# Design review: a minibinder for an Aquitalea acetyltransferase

Target, a GCN5-related N-acetyltransferase from Aquitalea (possibly a single domain of it): MTIIIRPANYQDVPALTALTEEMGYPSDSQALSERLTMLLGSPDLHQLWVAEIEGEVAGWLHAFWRPLLESPAAVEIGGLAVGLRWRRRGAGRALVHVAERWARTKGATTVTLRAAIHRDEAPDFYQHQGYQLSPGQKTFRKQLGDTH

Starting design, a 76-residue minibinder: MKDITVEIEGNRIFSYDKDGKLLFAIVSPDEKSPLSISAPKEAVKTLEEFAKKQDPETKKKIKEAMKLIKKYEKKQ

Predicted complex (target, then binder):
Amino acid sequence: MTIIIRPANYQDVPALTALTEEMGYPSDSQALSERLTMLLGSPDLHQLWVAEIEGEVAGWLHAFWRPLLESPAAVEIGGLAVGLRWRRRGAGRALVHVAERWARTKGATTVTLRAAIHRDEAPDFYQHQGYQLSPGQKTFRKQLGDTH
Amino acid sequence: MKDITVEIEGNRIFSYDKDGKLLFAIVSPDEKSPLSISAPKEAVKTLEEFAKKQDPETKKKIKEAMKLIKKYEKKQ
Repeated sequence: MTIIIRPANYQDVPALTALTEEMGYPSDSQALSERLTMLLGSPDLHQLWVAEIEGEVAGWLHAFWRPLLESPAAVEIGGLAVGLRWRRRGAGRALVHVAERWARTKGATTVTLRAAIHRDEAPDFYQHQGYQLSPGQKTFRKQLGDTH
Repeated sequence: MKDITVEIEGNRIFSYDKDGKLLFAIVSPDEKSPLSISAPKEAVKTLEEFAKKQDPETKKKIKEAMKLIKKYEKKQ
């Protein structure tokens, strides 16, 4: 079974919407298309790839260049989704390999990600690929509001 | 110099344009499966179907990559 990894494009929006909904982030295709436009508009900073199996979009991965003042720059995986019917076929691993190669072209020596604590399969998936669990960090959020 | 490069790493094939942007990657689900005579032919067949969906310039680049893949396969 052959997996093709390629850059995402606007024809992918219906599939990307469906896959993103499956991972627990429902949104309409218009909102997703607007976010895709932002990502595709900065290819030096953001990359979005899709995995195709038998001509169908089976998954996607978003990676971004993350320079920091206090530590070496890294590439971060912002999101990874593989359709339920395509699980255990290697699509996720294939997407991660492409992201790691892109990170090397940026001069990064690390690829990082933040996985939701309640996702049972994510830690094993990444650890089997040589990712190490780092010390925990807390995430703080503030809603800025629409009336500023 | 060619506008297209192909890199083969075990059961993985990567193709890039002259700017280093990924055109496509082909990956076997089994990391330990090497490219065999039949597997490379299936990779080319899959790329032919993929190329049909691309714009004319990208299709041309994919066809150049397929020639390089076929050349590698004849060495095996």

The site combined the target's N-terminal strand, from Ile3 to Pro7, with a helix face carrying Arg93, Ala94, His97, Val98 and Arg101. All structures and binding outcomes described here were computed rather than measured.

In the starting model, the binder's third strand paired with the target's strand, binder Ala25 and Val27 making backbone hydrogen bonds to target Ile5 and Ile3. Binder Glu7, Glu9, Phe14 and Tyr16 surrounded target Arg101, while binder Arg12 met target His97 and binder Glu31 formed a salt bridge with target Arg93. From the binder's first helix, Thr46 and Phe50 rested on target Ile4. Each variant was built on the running best and compared with it.

## Glutamate 64 to isoleucine

Swapping glutamate 64 to isoleucine likely made the binder tighter than the starting design. Neither side chain, in the binder's second helix, held a steady contact with the target, so the interface offered no explanation. A hydrophobic residue may have packed better within the binder itself. The variant became the running best.

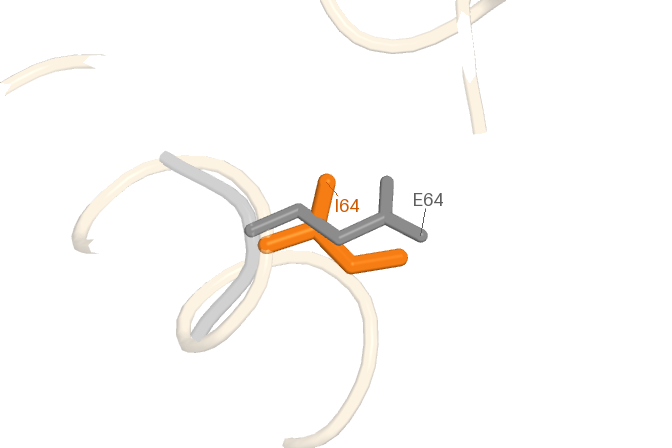
Glutamate 64 to isoleucine, with the old side chain in gray and the new in orange; target residues, blue in the close-ups, are too distant to appear here. Only one of the repeated predictions is pictured each time, with dashes for its possible hydrogen bonds; some don't hold up in repeat predictions, and the text doesn't count them.

## Leucine 22 to isoleucine, proline 29 to alanine and glutamate 31 to leucine

Our model suggested that swapping leucine 22 to isoleucine, proline 29 to alanine and glutamate 31 to leucine severely hindered recognition of the target. Among these binder loop residues, Leu22 had grazed target Ile5, Pro7, Trp49 and Val98, Pro29 had rested on target Met1, and Glu31 had paired with target Arg93. The variant could not be placed reliably and was dropped. Losing a salt bridge and a rigid proline could each have mattered, but the effects could not be separated.

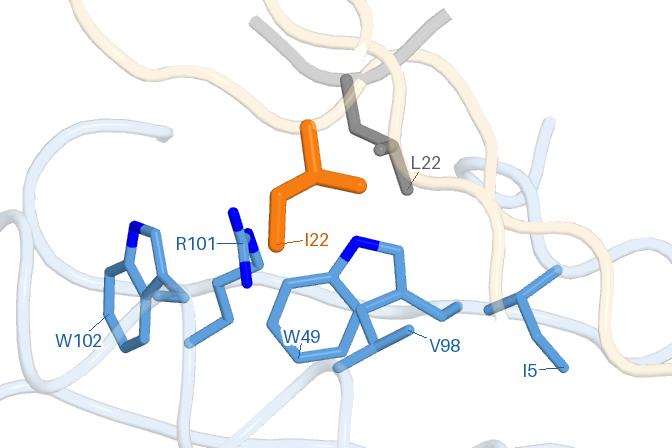
Leucine 22 to isoleucine, with target Ile5, Trp49, Val98, Arg101 and Trp102.

## Phenylalanine 24 to tryptophan, leucine 47 to phenylalanine and phenylalanine 50 to tryptophan

Following the swaps of phenylalanine 24 to tryptophan, leucine 47 to phenylalanine and phenylalanine 50 to tryptophan, the binder was expected to bind far less tightly. Binder Phe24 and Leu47 had only brushed target Ile5 and Ile4, respectively, while Phe50 had lain against target Ile4 and Arg6. No dependable complex emerged. The added bulk may have crowded the space between the binder's sheet and helix, though no single swap could be blamed. None was kept.

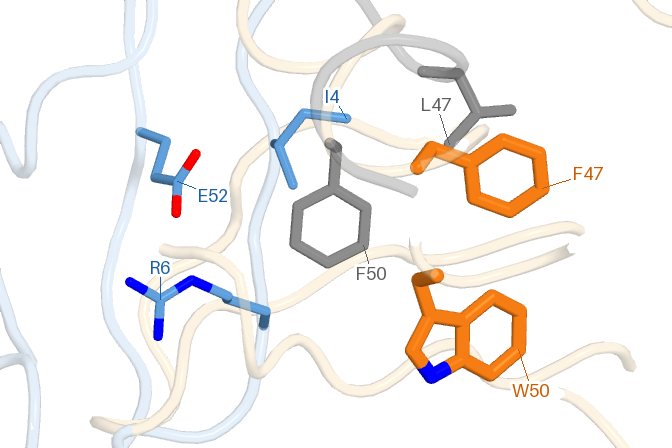
Phenylalanine 50 to tryptophan and leucine 47 to phenylalanine, laid onto the earlier pose, with target Ile4, Arg6 and Glu52.

## Phenylalanine 14 to arginine

The phenylalanine 14 to arginine swap badly compromised predicted affinity. From the binder's second strand, the ring had packed against target His97 and Arg101; with arginine, the model found no convincing binding arrangement. The swap probably both removed a flat packing surface and set a positive charge against target Arg101. Phe14 stayed.

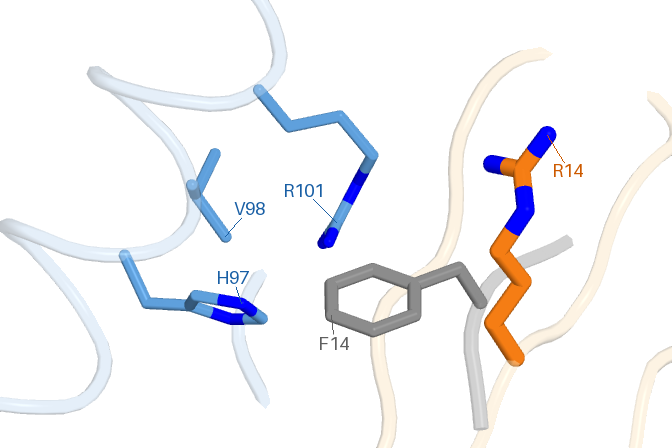
Phenylalanine 14 to arginine, with target His97, Val98 and Arg101.

## Leucine 47 to tyrosine

The modeling suggested that swapping leucine 47 to tyrosine greatly loosened binding. Leu47, in the binder's first helix, had made only glancing contact with target Ile4, yet the variant had no reliable docked position. Tyrosine may have brought a hydroxyl into nonpolar surroundings where it lacked a partner. The swap was discarded.

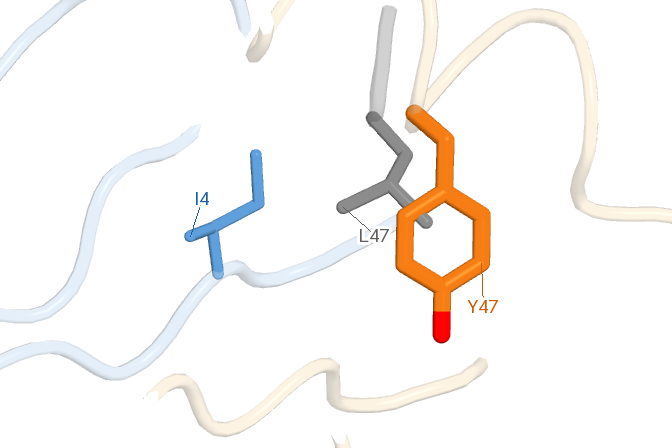
Leucine 47 to tyrosine, beside target Ile4.

## Leucine 47 to arginine

Swapping leucine 47 to arginine likely made a much looser binder than the running best. The light contact with target Ile4 again gave way to an uncertain complex. Burying a charge is costly, and this result, like the tyrosine one, suggested that the position disliked polar groups. Leucine was retained.

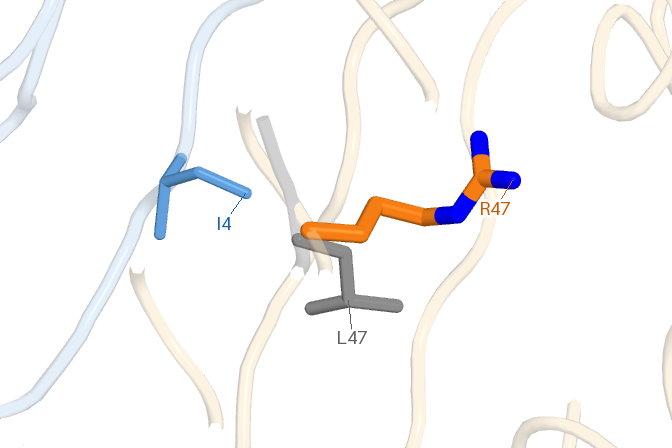
Leucine 47 to arginine, beside target Ile4.

## Phenylalanine 14 to tryptophan

Our model suggested that swapping phenylalanine 14 to tryptophan hindered recognition of the target. The larger ring still lay on target His97 and Arg101 and also reached Val98, but binder Ile26 lost its packing on target Ile4. One reading is that the indole suited the helix face chemically while nudging the paired strands out of their best fit. The swap was not adopted.

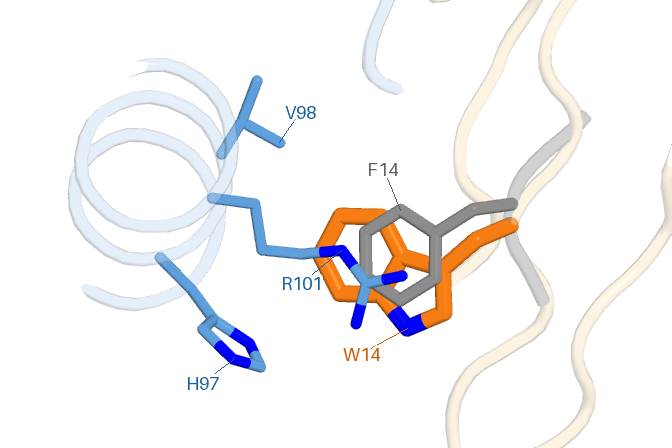
Phenylalanine 14 to tryptophan, with target His97, Val98 and Arg101.

## Lysine 21 to asparagine and serine 28 to phenylalanine

Following the swaps of lysine 21 to asparagine and serine 28 to phenylalanine, the binder was predicted to bind more tightly. Binder loop position 21 traded a faint contact with target Pro7 for one with target Gln47. Binder Ser28 had lacked a steady partner, whereas Phe28 packed against target Thr2.

Elsewhere, binder Leu22 settled onto target Ile5 and Val98, while binder Ile26 came off target Thr2 and Ile4, and binder Thr46 came off Thr2. The new hydrophobic packing plausibly outweighed those losses, but neither swap could be credited alone. Both entered the running best.

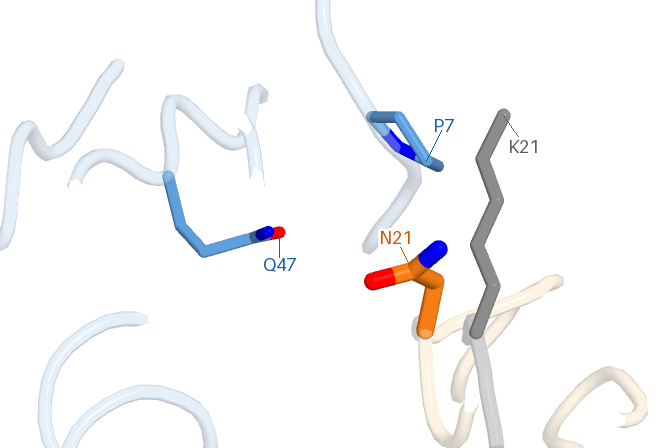
Lysine 21 to asparagine, with target Pro7 and Gln47.

## Phenylalanine 24 to tyrosine

The phenylalanine 24 to tyrosine swap sharply compromised computed affinity. Phe24, on the binder's third strand, had only skimmed target Ile5, but one added hydroxyl left the model unable to settle on a complex. That suggested a closely fitted space, perhaps formed largely by the binder itself. Phe24 was kept.

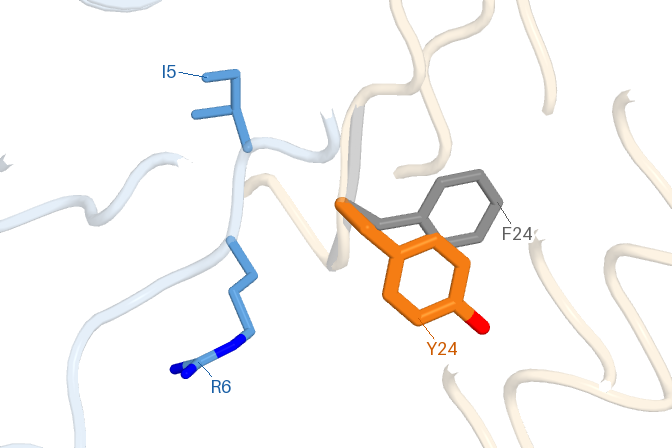
Phenylalanine 24 to tyrosine, with target Ile5 and Arg6.

## Isoleucine 26 to leucine

The modeled complex suggested that swapping isoleucine 26 to leucine tightened binding. This binder residue sat between the strand-pairing Ala25 and Val27. Isoleucine had by now only grazed target Thr2 and Ile3, whereas leucine packed on target Ile4. Leucine branches farther from the backbone, which probably put the same hydrophobic bulk within better reach of the target. The variant became the running best.

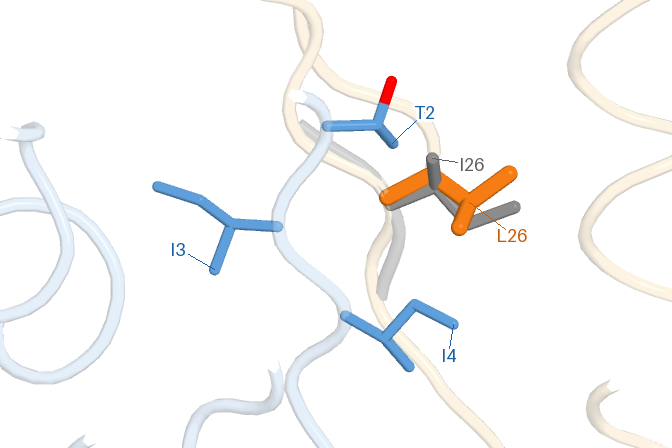
Isoleucine 26 to leucine, with target Thr2, Ile3 and Ile4.

## Alanine 65 to glycine

Swapping alanine 65 to glycine likely made the binder far looser. Neither residue had a lasting target contact, so the cause was not visible at the interface. Glycine favors helices poorly and removes a methyl group, and it may have weakened the binder's second helix or its packing. Ala65 remained.

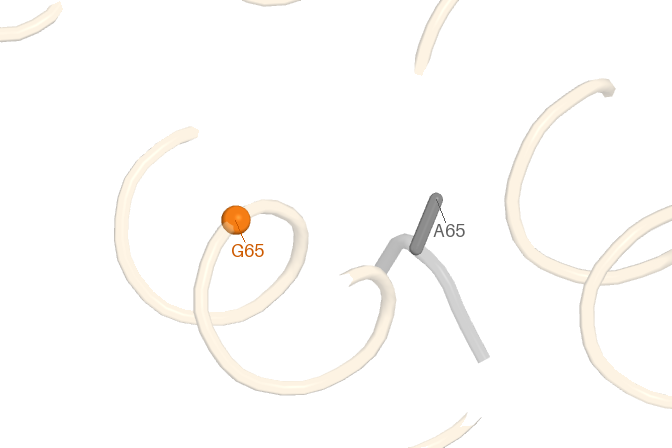
Alanine 65 to glycine, with the old binder laid onto the new pose and no target residue near enough to draw.

## Serine 33 to proline, lysine 60 to methionine and lysine 61 to alanine

Our model suggested that swapping serine 33 to proline, lysine 60 to methionine and lysine 61 to alanine enhanced recognition of the target. None of these binder positions engaged the target steadily before or after, although binder Thr46 regained its packing on target Thr2. Proline may have stiffened the loop, and removing two lysines may have eased charge repulsion in the second helix. Their separate contributions were unknown, and all three were carried forward.

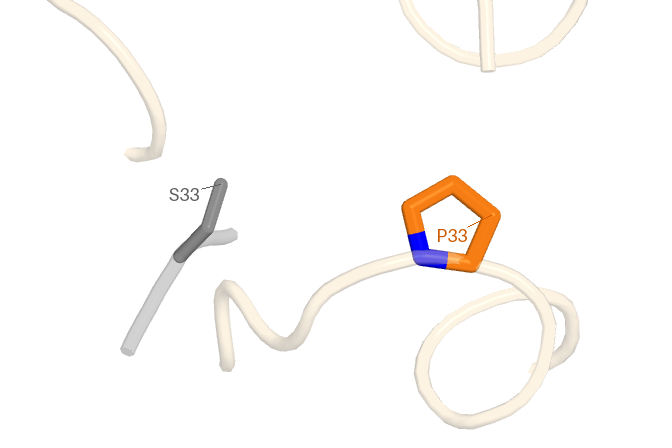
Serine 33 to proline, with the old binder laid onto the new pose and no target residue within drawing range.

## Glutamate 7 to glutamine

Following the swap of glutamate 7 to glutamine, the binder was expected to bind less tightly. On the binder's first strand, a salt bridge to target Arg101 became a neutral hydrogen bond. With shape nearly unchanged, the lost charge was the likeliest cause. Binder Glu9 also replaced binder Arg12 as the hydrogen-bond partner of target His97, and binder Val27 gained packing on target Ala94. Glu7 was retained.

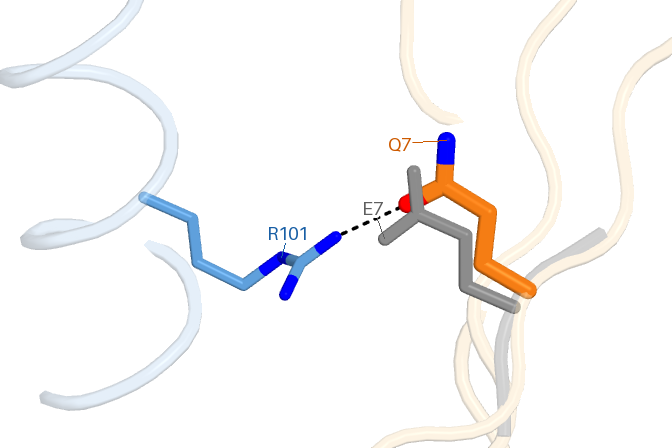
Glutamate 7 to glutamine, beside target Arg101.

## Phenylalanine 24 to methionine

The phenylalanine 24 to methionine swap heavily compromised predicted affinity. Methionine brushed target Ile5 just as the ring had, and the shifts at target His97 and Ala94 recurred, so contacts did little to explain so large a drop. Taken with the tyrosine result, this suggested a need for phenylalanine's particular rigid, nonpolar shape. The running best was unchanged.

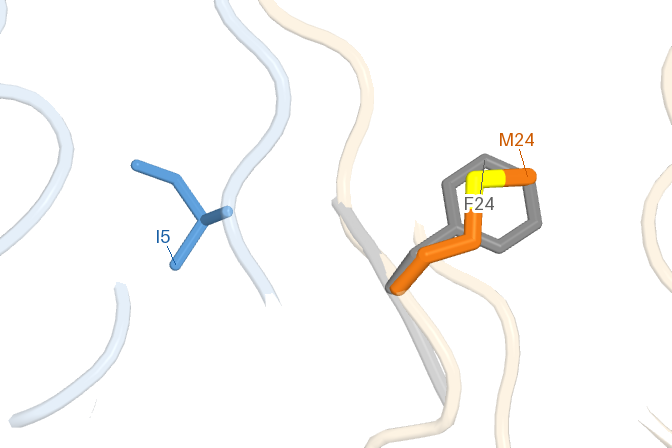
Phenylalanine 24 to methionine, beside target Ile5.

## Alanine 39 to tyrosine

The modeled complex suggested that swapping alanine 39 to tyrosine loosened binding. Neither residue, in the binder's first helix, made steady contact with the target. The same shifts appeared at target His97 and Ala94, and binder Tyr16 gained packing on target Arg101, none of which accounted for the decline. The large ring may have fitted poorly within the binder, and it was not kept.

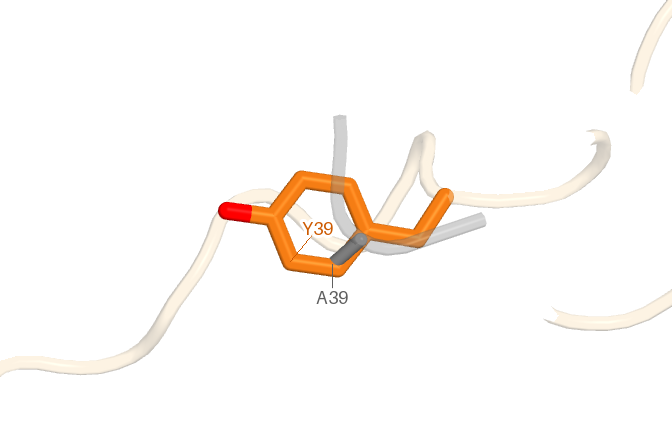
Alanine 39 to tyrosine, with no target residue close enough to show.

## Leucine 47 to phenylalanine

Swapping leucine 47 to phenylalanine likely left the binder neither tighter nor looser. The ring grazed target Ile4 as leucine had, and binder Phe28 firmed up against target Thr2. The shifts at target His97 and Ala94 appeared here too, so they were a poor guide to outcome. Tolerance of phenylalanine suggested that polarity had troubled tyrosine and arginine more than size, although those were tried on an earlier design. Leu47 stayed.

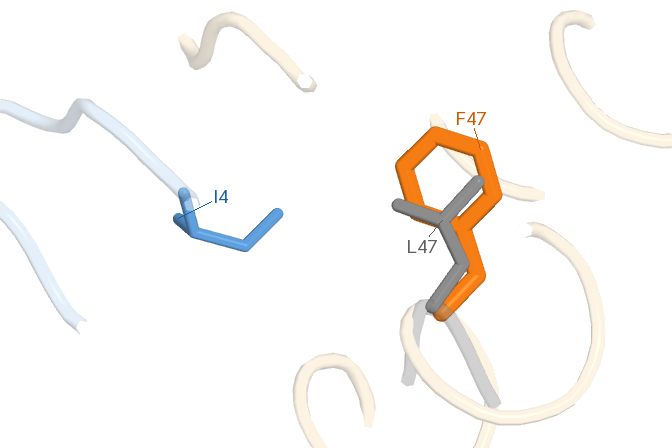
Leucine 47 to phenylalanine, beside target Ile4.

## Proline 40 to isoleucine

Our model suggested that swapping proline 40 to isoleucine enhanced recognition of the target. Neither residue, in the binder's first helix, touched the target consistently. However, binder Val27, Phe28 and Pro29 gained packing on target Ala94, Thr2 and Ile3, respectively, while binder Thr46 left Thr2. Removing proline's backbone constraint may have let this end of the binder seat better. The variant became the running best.

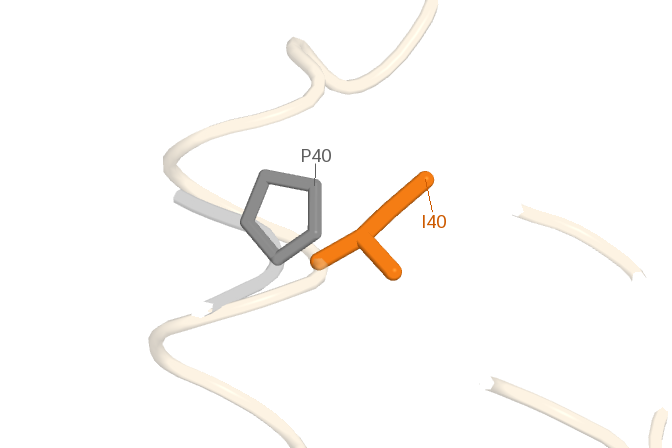
Proline 40 to isoleucine, with the old binder laid onto the new pose and no target residue near enough to appear.

## Leucine 68 to isoleucine

Following the swap of leucine 68 to isoleucine, the binder was predicted to bind about as tightly as the running best. Both residues, in the binder's second helix, lacked steady target contacts. Binder Val27 moved its packing from target Ala94 to Ile3, and binder Pro29 from target Ile3 to Thr2. Binder Phe28 left Thr2, whose backbone gained a hydrogen bond with binder Glu42. These exchanges apparently balanced, and Leu68 was retained.

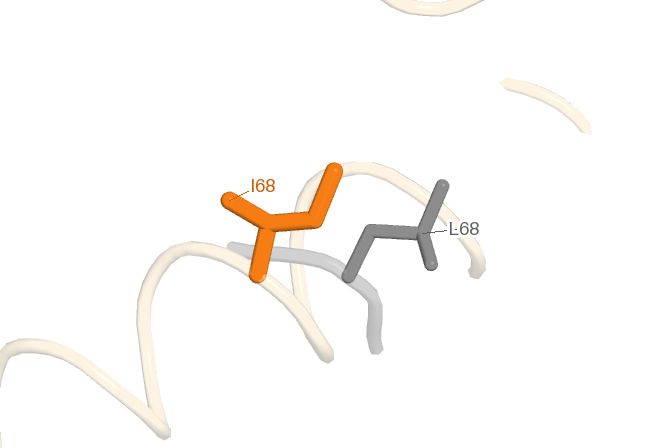
Leucine 68 to isoleucine, with the old binder laid onto the new pose and no target residue close enough to draw.

## Leucine 22 to phenylalanine

The leucine 22 to phenylalanine swap left computed affinity about the same. From its binder loop, leucine had packed on target Ile5 and Val98; the ring kept both and extended to target Arg6, Pro7 and Trp49. The broader contact brought no evident benefit, perhaps because leucine already covered the useful part of the patch. The swap was not carried forward.

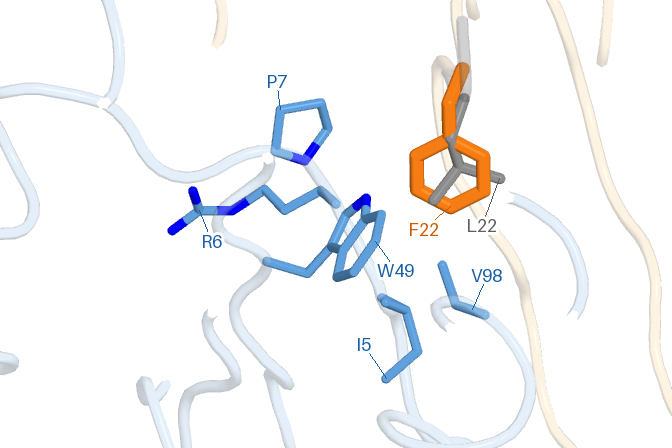
Leucine 22 to phenylalanine, with target Ile5, Arg6, Pro7, Trp49 and Val98.

## The resulting design and what the target wants

The overall best was the variant that introduced proline 40 to isoleucine. It carried Asn21, Leu26, Phe28, Pro33, Ile40, Met60, Ala61 and Ile64, formed a confidently modeled interface, and was predicted to bind far better than the start.

Final sequence: MKDITVEIEGNRIFSYDKDGNLLFALVFPDEKPPLSISAIKEAVKTLEEFAKKQDPETKMAIKIAMKLIKKYEKKQ

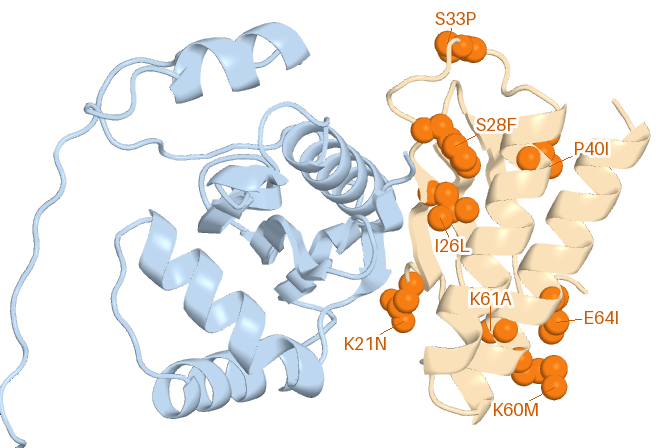
The final complex, with the target in pale blue, the binder in pale orange and side chains that differ from the start as orange spheres.

The predictions favored a binder that paired with the target's N-terminal strand, through binder Ala25 and Val27, and covered it with mostly nonpolar side chains. Binder Leu22 spanned target Ile5 and Val98, binder Leu26, Thr46 and Phe50 shared target Ile4, and binder Phe28 and Pro29 covered the target's first residues. On the target's helix, Arg101 was best met by negative charge from binder Glu7 and Glu9 and by the rings of binder Phe14 and Tyr16. Binder Glu9, Arg12 and Phe14 also engaged target His97.

The predictions also favored preserving the binder's supporting structure, with phenylalanine at 24, a nonpolar residue at 47 and alanine at 39 and 65. They argued against neutralizing binder Glu7, putting positive charge or a larger ring at 14, introducing polar groups at 24 or 47, and placing glycine at 65. Extra contact alone did not ensure a predicted gain, and several favored swaps lay away from the target altogether.